Engineer: The target is a polysaccharide lyase 14 domain-containing protein from Bdelloidea, possibly just one domain of it: MTSSGTLRITLQKNALSGAGGLISNTKLTDGSAYELDFDVKFHSQFDWSRGGKVGFGFGLGNGNTGCNVATDGNGGTLRLMWYNNPSTKRVYFHPYLYHKDMPGPCGDNFGKSYPSGGSIEKGKWYKVHMYVKSNTGSNKNGRVQVKINGVTLIDQDIRWTTNDSKRLINNLSFHSFRGGKGDEWKSNTDGYIYYDNLMVRQIS

The starting binder is a nanobody, numbered sequentially rather than by an antibody scheme: QVQLVESGGGLVQPGRSLRLSCAASGYSFIVIYMAWYRQAPGKQRELVASIFLDGTANYADSVKGRFTISRDNGKNTVYLQMNSLKPEDTAVYYCNVLSKNYWGQGTQVTVSS

Co-folded model of the target and the binder:
């Protein structure tokens, strides 16, 4: 925590995942729709490395993370990542979803990025908005929206689950960490990410 | 309108205890994170303790073992139990809900013989 009422998370040098950062999960009252907002800033000297998880997100049912391809329809997650593309060196936010229809072993980014061209900047505050609506049955009538500084990153229908006993939103994630699994996701320096103005609201 | 109201401060002798409260009202959203800060005259505001909705708490080294943060989610209220008070704890105590722009009025704690 800082003296000014912002929250600073340290991403330790030479480390990945929760060992070098933060993994926190908070149970929410089961709901069929939720929204959240938060502000986020990377320190002006932040080493992007390859990327990581940043900020707050939602879990539904049993959740799902960790590159588990064989989803059983009993959970999903929405998180935000930053990524530094090794070929282009473009640095951007992208969504990171686990859902019933995901195509690969790891989370789905839907090919979306913010900004759609160019890079995010160190030392600049970004306002993040997320909205999640659970689906019913096996129908693709759930919803996901993420906006960055009012610009749509993703806004579409989605099928999170296929089991109604596991359809509801029940978890707030706070994940700030590097990685990825390989050394290319590490940094030789400590990194700092700042958060402010967290608001979480159950809609239904 | 969201309001944060601190109470429970006062003048006490060293070694005594006080219990601070912060009531949050006017919220249309879930208060996930709540913290107590303090500011002594001529000093920067400093974090004292923080607590998440699930009860996970963190403390500044200077108060660890003496102060306890807790919350009553049904009342949207956070508490700071301050035991074994020292003159160095003298300050205005503020609560905050993770916003640099939104503070209550504070409550004065004075520890003096």
């Amino acid at each position: 925590m800082t003296s000014s009422g912002t929250l600073r998370i340290t991403l330790q040098k030479n480390a990945l995942s929760g060992a070098g950062g933060l993994i926190s999960n908070t149970k929410l009252t089961d709901g069929s729709a939720y929204e959240l907002d938060f502000d986020v800033k990377f320190h002006s000297q932040f080493d992007w490395s390859r990327g990581g998880k940043v900020g707050f997100g939602f879990g539904l049912g049993n959740g799902n993370t960790g590159c588990n391809v064989a989803t059983d329809g009993n959970g999903g997650t929405l998180r935000l990542m930053w990524y530094n593309n090794p070929s282009t060196k473009r640095v951007y936010f992208h969504p990171y979803l686990y859902h019933k229809d995901m195509p690969g072993p790891c989370g789905d980014n839907f090919g979306k990025s913010y900004p759609s061209g160019g890079s995010i900047e160190k030392g600049k505050w970004y306002k993040v908005h997320m909205y999640v609506k659970s689906n019913t049955g096996s129908n693709k009538n759930g919803r996901v929206q993420v906006k960055i500084n009012g610009v749509t990153l993703i806004d579409q229908d989605i099928r999170w689950t296929t089991n109604d006993s596991k359809r509801l939103i029940n978890n707030l994630s706070f994940h700030s960490f590097r990685g990825g699994k390989g050394d290319e996701w590490k940094s030789n320096t400590d990194g700092y990410i700042y958060y402010d103005n967290l608001m979480v609201r159950q809609i239904s | 309108q969201v309001q944060l109201v601190e109470s429970g401060g006062g003048l006490v002798q060293p070694g005594r205890s006080l219990r601070l409260s912060c009531a949050a009202s006017g919220y249309s959203f879930i208060v996930i994170y709540m913290a107590w800060y303090r500011q002594a005259p001529g000093k920067q505001r400093e974090l004292v303790a923080s607590i998440f909705l699930d009860g996970t708490a963190n403390y500044a080294d200077s108060v660890k073992g003496r102060f306890t943060i807790s919350r009553d989610n049904g009342k949207n209220t956070v508490y700071l139990q301050m035991n074994s008070l020292k003159p160095e704890d003298t300050a205005v105590y503020y609560c905050n809900v993770l916003s640099k722009n939104y503070w209550g009025q504070g409550t004065q704690v004075t520890v003096s013989s």

How does it sit?

Analyst: All structures and binding effects here are computed predictions, not measurements. The binder's CDR1 and CDR3 loops lie along the target's Asp196 to Arg201, with Ile32 against a hydrophobic patch of target Leu172, Leu198 and Val200. CDR2 reaches the target's Phe174 and Thr26, while the framework meets its N-terminus.

Engineer: What do Thr56→Lys in CDR2 and Leu98→Asn in CDR3 do?

Analyst: Predicted binding is about unchanged, so the starting design remains the current lead. Lys56 only grazes the target. Leu98 lay against target Thr6, Leu7, Asp196 and Leu198, with a backbone hydrogen bond to Asn197; Asn98 bonds to Leu198's backbone instead. Bonds from binder Ser99 and Lys100 disappear, perhaps offsetting the gains.

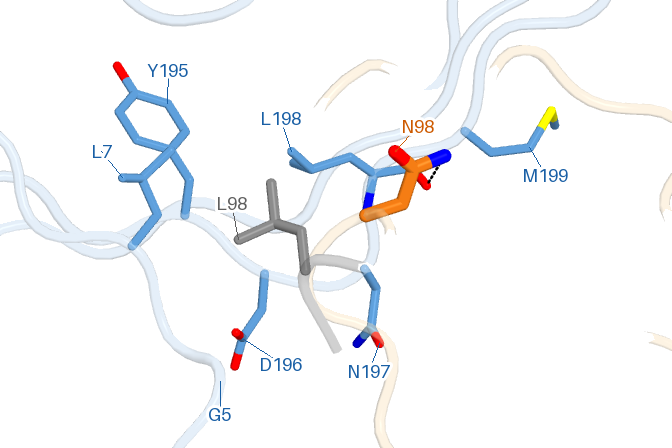
Leu98→Asn near target Asn197 and Leu198, with the old side chain gray, the new one orange and target residues blue. Each close-up shows one of several predicted models, with close polar atoms joined by dashes; the discussion ignores those that don't recur across predictions.

Engineer: What about Ser28→Thr in CDR1 with Ala57→Thr in CDR2?

Analyst: The pair is expected to make little difference and is left behind. Either residue at 28 just brushes target Arg201, and neither at 57 makes lasting contact.

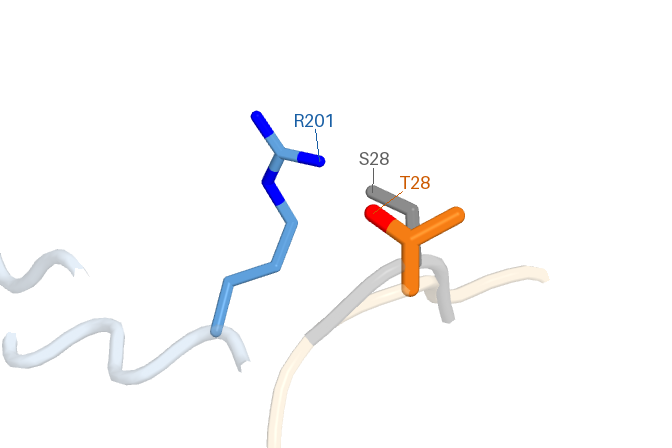
Ser28→Thr beside target Arg201.

Engineer: And Ser28→Thr with Ile32→Leu?

Analyst: This mutant is a much poorer predicted binder, with no reliable placement on the target. Thr28 was tolerated before, so suspicion falls on Leu32. It is just as hydrophobic as isoleucine, but its different branching may not fit among target Leu172, Leu198 and Val200.

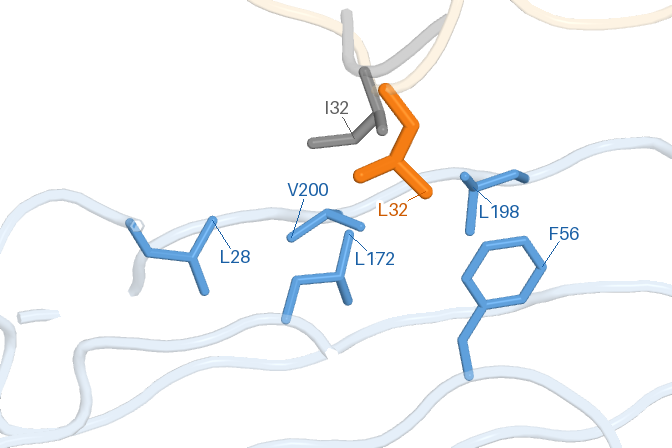
Ile32→Leu laid onto the earlier design's pose, near target Leu172, Leu198 and Val200.

Engineer: How do Ser28→Met, Tyr33→Met and Lys100→His fare?

Analyst: They are expected to hurt, and the pose becomes uncertain. In the current lead, CDR1's Tyr33 rests on target Met1 and CDR3's Lys100 forms a salt bridge with target Asp196. The mutant gives up that ring and the dependable positive charge, but the three edits can't be separated.

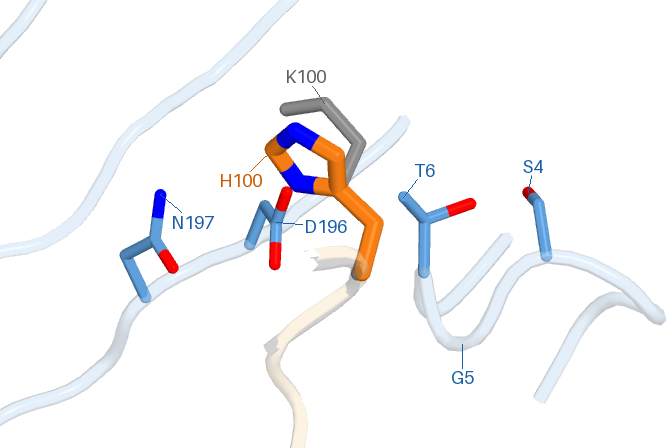
Lys100→His near target Thr6 and Asp196.

Engineer: Take Ser28→Asp and Ile30→Val in CDR1, plus Asn96→Tyr in CDR3.

Analyst: Predicted binding falls sharply, and no convincing complex emerges. Ile30 lies against target Val200, their backbones hydrogen bonded, and the shorter valine may cover it less well. Tyrosine also adds bulk where Asn96 only skimmed target Gly5. Any of the edits could be responsible.

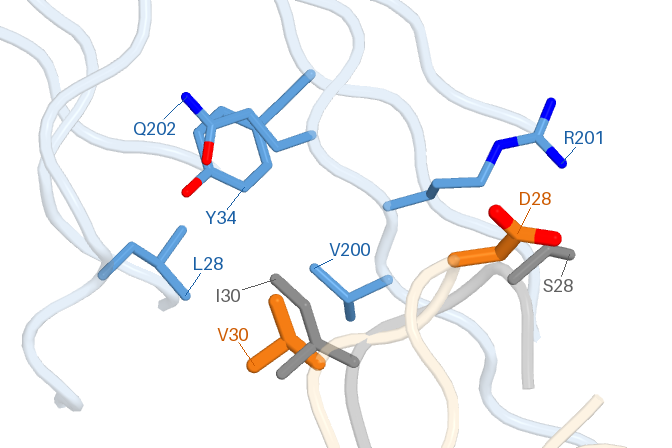
Ile30→Val and Ser28→Asp near target Val200 and Arg201.

Engineer: What happens with Tyr33→Phe, Leu53→Gly and Lys100→Ser?

Analyst: This is a better predicted binder, and it becomes the current lead with all three edits. Phe33 still meets target Met1. Ser100 replaces the salt bridge to target Asp196 with a hydrogen bond, so that charge pair is dispensable here. In CDR2, Gly53 largely releases target Thr26, while neighboring Asp54 gains a bond to target Ser24. Glycine may let the loop settle, though no edit is isolated.

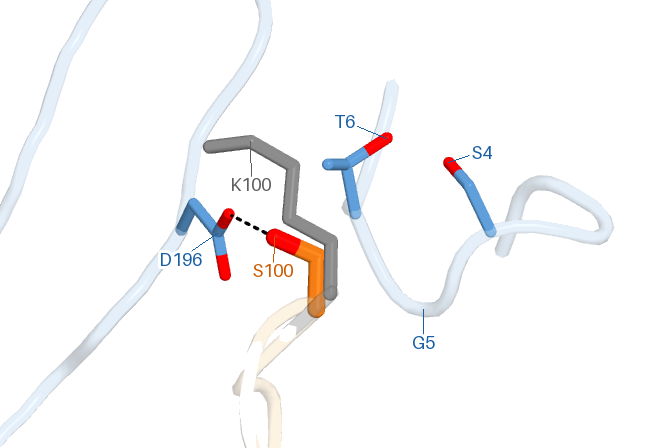
Lys100→Ser beside target Thr6 and Asp196.

Engineer: From there, what of Ile30→Leu and Phe33→Thr?

Analyst: They are expected to hurt badly, leaving no trustworthy pose. Ile30 now touches target Tyr34 as well as Val200, and Phe33 covers Met1. Reshaping one side chain while making the other small and polar plausibly undermines CDR1's hydrophobic face.

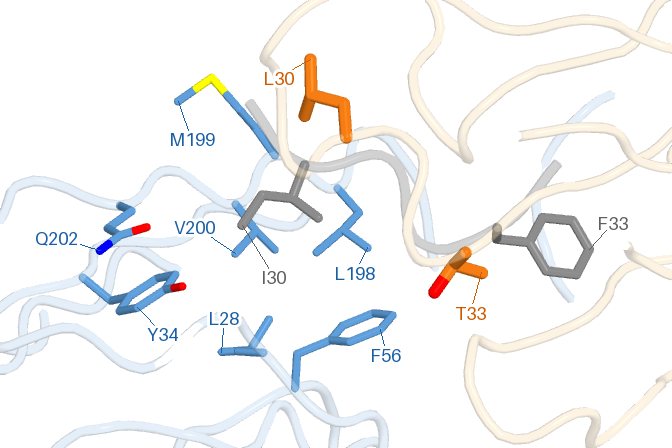
Ile30→Leu and Phe33→Thr near target Tyr34, Phe56 and Val200.

Engineer: How about Phe52→Met in CDR2 with Leu98→Asn?

Analyst: Together they are expected to help, and both join the current lead. The pose shifts. Phe52 touched target Leu7 and Phe174; flexible Met52 keeps Phe174 and reaches Ser24. Asn98 trades leucine's broad packing for hydrogen bonds to target Leu198's backbone, and binder Phe33 gains contact with target Phe56 and Leu198. Asn98 brought no net gain alongside Lys56, so its value may depend on its surroundings.

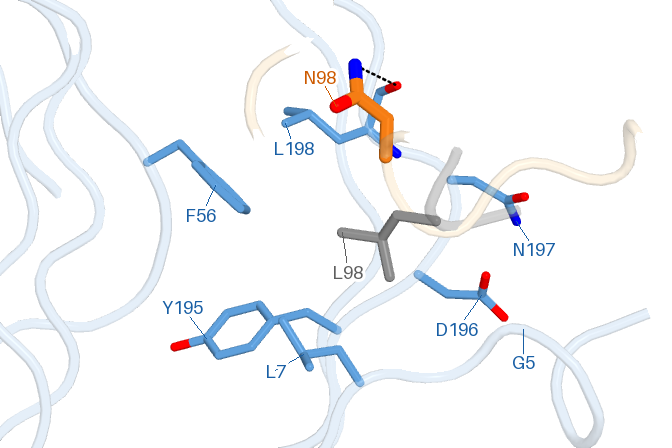
Leu98→Asn near target Leu7, Asn197 and Leu198.

Engineer: Suppose two positions revert, with Gly53→Leu and Asn98→Leu.

Analyst: The result is a far poorer predicted binder. Leu53 regains target Thr26, and Leu98 bonds to Asn197's backbone rather than Leu198's. The pose moves, and framework Tyr37 loses its hydrogen bonds to the backbone of target Gly5 and Thr6. The restored contacts apparently don't make up for that.

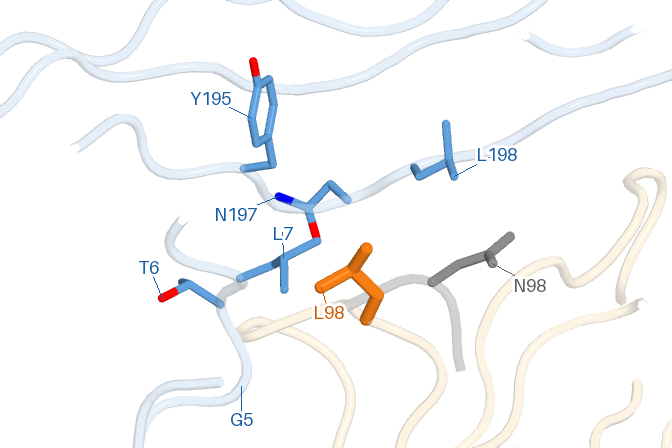
Asn98→Leu near target Thr6, Asn197 and Leu198.

Engineer: What do Phe33→Ile, Asn98→Asp and Ser99→Pro give?

Analyst: A much poorer predicted binder, without a dependable pose. Aspartate lacks the side-chain donor that Asn98 can offer target Leu198's backbone. Proline has no backbone NH, which could disrupt Ser99's pairing with target Asn197. Ile33 also removes the ring lying on target Leu7, Phe56 and Leu198, so the blame may be shared.

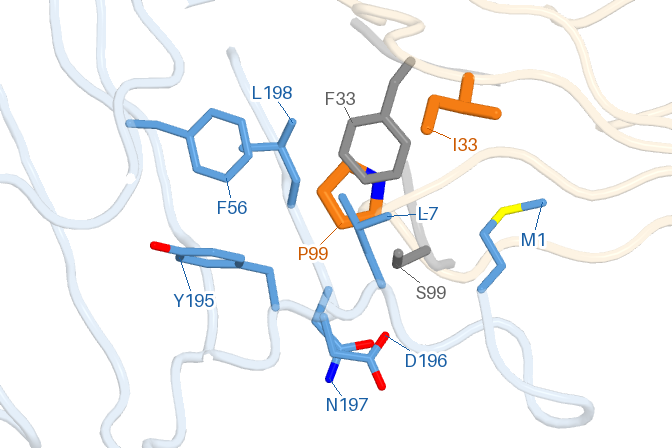
Ser99→Pro and Phe33→Ile near target Phe56, Asn197 and Leu198.

Engineer: And Ser99→Asn alone, in CDR3?

Analyst: That single edit is expected to hurt greatly, and the binder can't be placed with confidence. Ser99 hydrogen bonds to the backbones of target Gly5 and Asn197 while nestling against Asp196. Asparagine is polar too, but probably too large for that gap.

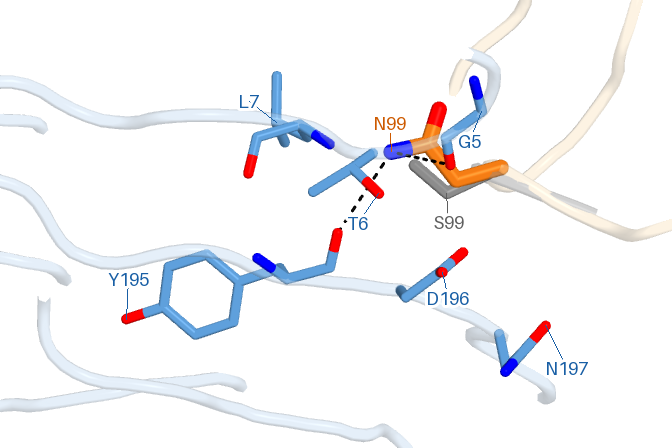
Ser99→Asn among target Gly5, Asp196 and Asn197.

Engineer: Consider Ile32→Lys, Thr56→Gln and Asn98→Leu.

Analyst: This mutant is a far poorer predicted binder. Lys32 abandons the target's Leu172, Leu198 and Val200, as one might expect of a charge at a greasy patch. Gln56 swaps contact with target Leu22 for a bond to Ile23's backbone. In the shifted pose, Leu98 takes up target Phe56 while binder Phe33 loses it, hinting that the two compete for space.

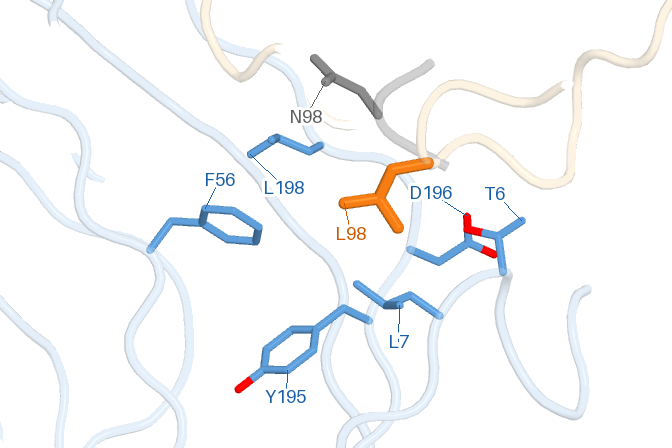
Asn98→Leu near target Leu7, Phe56 and Leu198.

Engineer: What is the effect of Ile32→Gly with Asp54→Ser?

Analyst: They are expected to hurt severely, and no credible pose remains. Glycine leaves nothing to fill Ile32's hydrophobic patch. Serine is shorter than Asp54 and uncharged, so it may miss the hydrogen bonds to target Ser24 and the Asn25 backbone. Either loss might be enough.

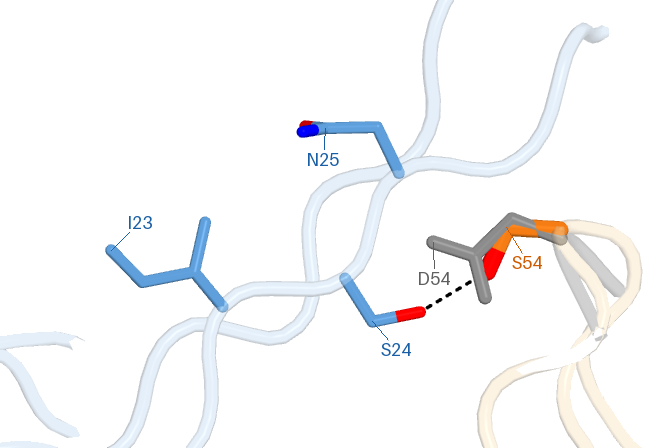
Asp54→Ser beside target Ser24 and Asn25.

Engineer: What about Phe29→Met in CDR1?

Analyst: Predicted binding stays about level, and the current lead stands. Phe29 leans on target Met199, whereas Met29 finds no steady partner, so the ring seems dispensable. Elsewhere, binder Asn98 loses one bond, while Ser100 and Trp103 gain bonds to the target's N-terminal backbone.

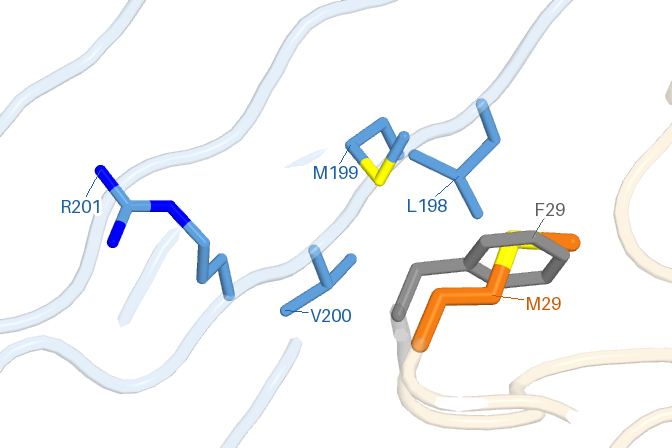
Phe29→Met near target Met199 and Val200.

Engineer: How does Phe33→Ile do with Asn98→Leu?

Analyst: It is a poorer predicted binder. Ile33 keeps target Phe56 and Leu198, exchanging Leu7 for Phe174, while Leu98 takes up Leu7 and Asp196. Binder Ser99 loses its hold on target Gly5, Asp196 and Asn197, a plausible cause given how sensitive that position is.

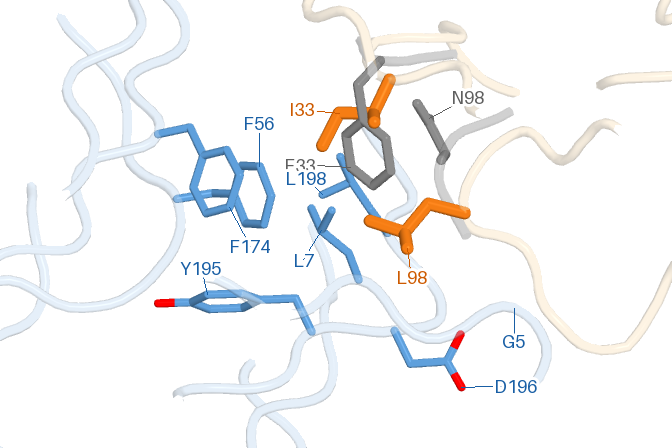
Asn98→Leu and Phe33→Ile near target Leu7, Phe56 and Leu198.

Engineer: And Asn98→Tyr by itself?

Analyst: It is expected to hurt heavily, with no well-defined complex. Asparagine's compact amide reaches target Leu198's backbone; a large ring probably can't reproduce that bond and crowds the site.

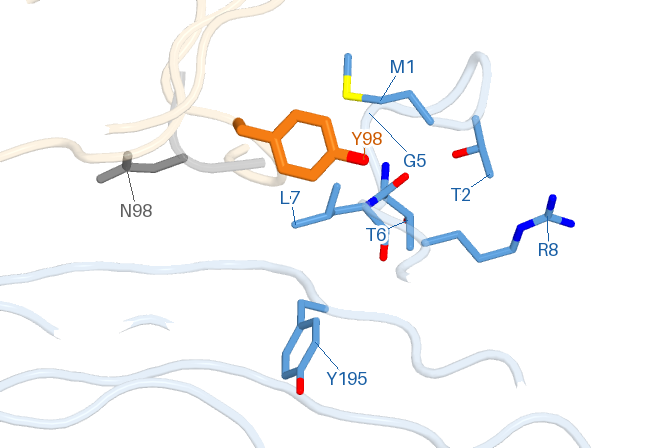
Asn98→Tyr near target Gly5, Thr6 and Leu7.

Engineer: What does Phe29→Thr do?

Analyst: It is expected to help, and this mutant becomes the current lead. Thr29 keeps the contact with target Met199 and adds a hydrogen bond to Val200's backbone. Binder Ser100 and Trp103 gain backbone partners too, but they did so with Met29 without net benefit, which points to threonine's hydroxyl.

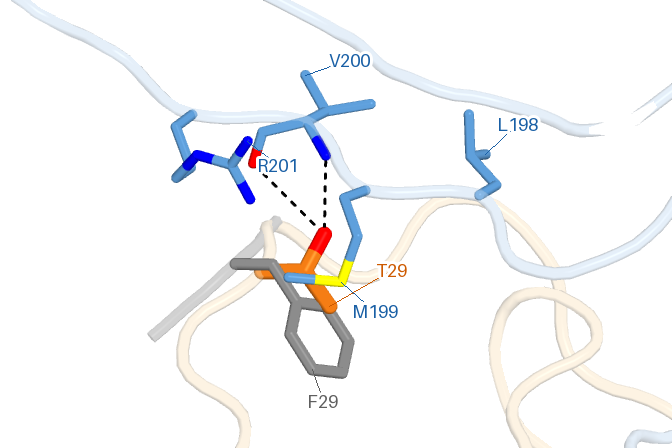
Phe29→Thr beside target Met199 and Val200.

Engineer: Which design comes out best overall?

Analyst: That one, a far better predicted binder than the start, with a confidently modelled interface. It carries Phe29→Thr, Tyr33→Phe, Phe52→Met, Leu53→Gly, Leu98→Asn and Lys100→Ser: QVQLVESGGGLVQPGRSLRLSCAASGYSTIVIFMAWYRQAPGKQRELVASIMGDGTANYADSVKGRFTISRDNGKNTVYLQMNSLKPEDTAVYYCNVNSSNYWGQGTQVTVSS

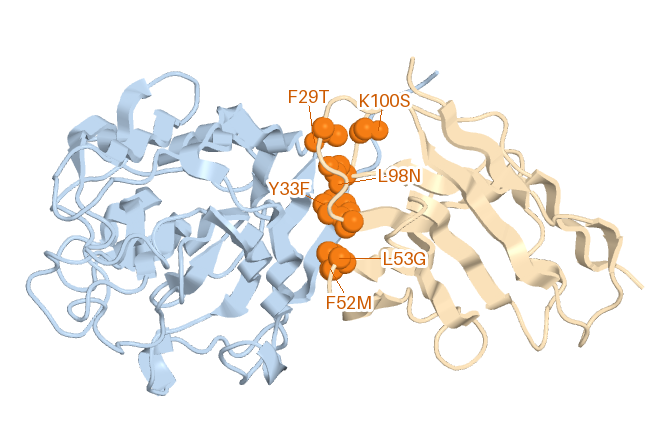
The whole final complex, with the target pale blue, the binder pale orange and side chains that differ from the start as orange spheres.

Engineer: So what does this target want from a binder?

Analyst: The predictions favor compact polar side chains that bond to its backbone: binder Thr29 to target Val200, Asn98 to Leu198, and Ser99 to Gly5. Beside them they favor well-fitted hydrophobic residues, with binder Ile30 and Ile32 around target Val200, and Phe33 on Leu7, Phe56 and Leu198. In CDR2, the favored combination sets Met52 on target Phe174 and Asp54 at Ser24 and Asn25, with glycine between. In the framework, Tyr37 and Trp103 hold the target's N-terminal backbone.

The clearest things to avoid are a bulky ring at binder position 98 and a larger residue at 99. Replacing Ile30, Ile32 or the ring at 33 also lowered predicted binding every time, though always alongside other edits.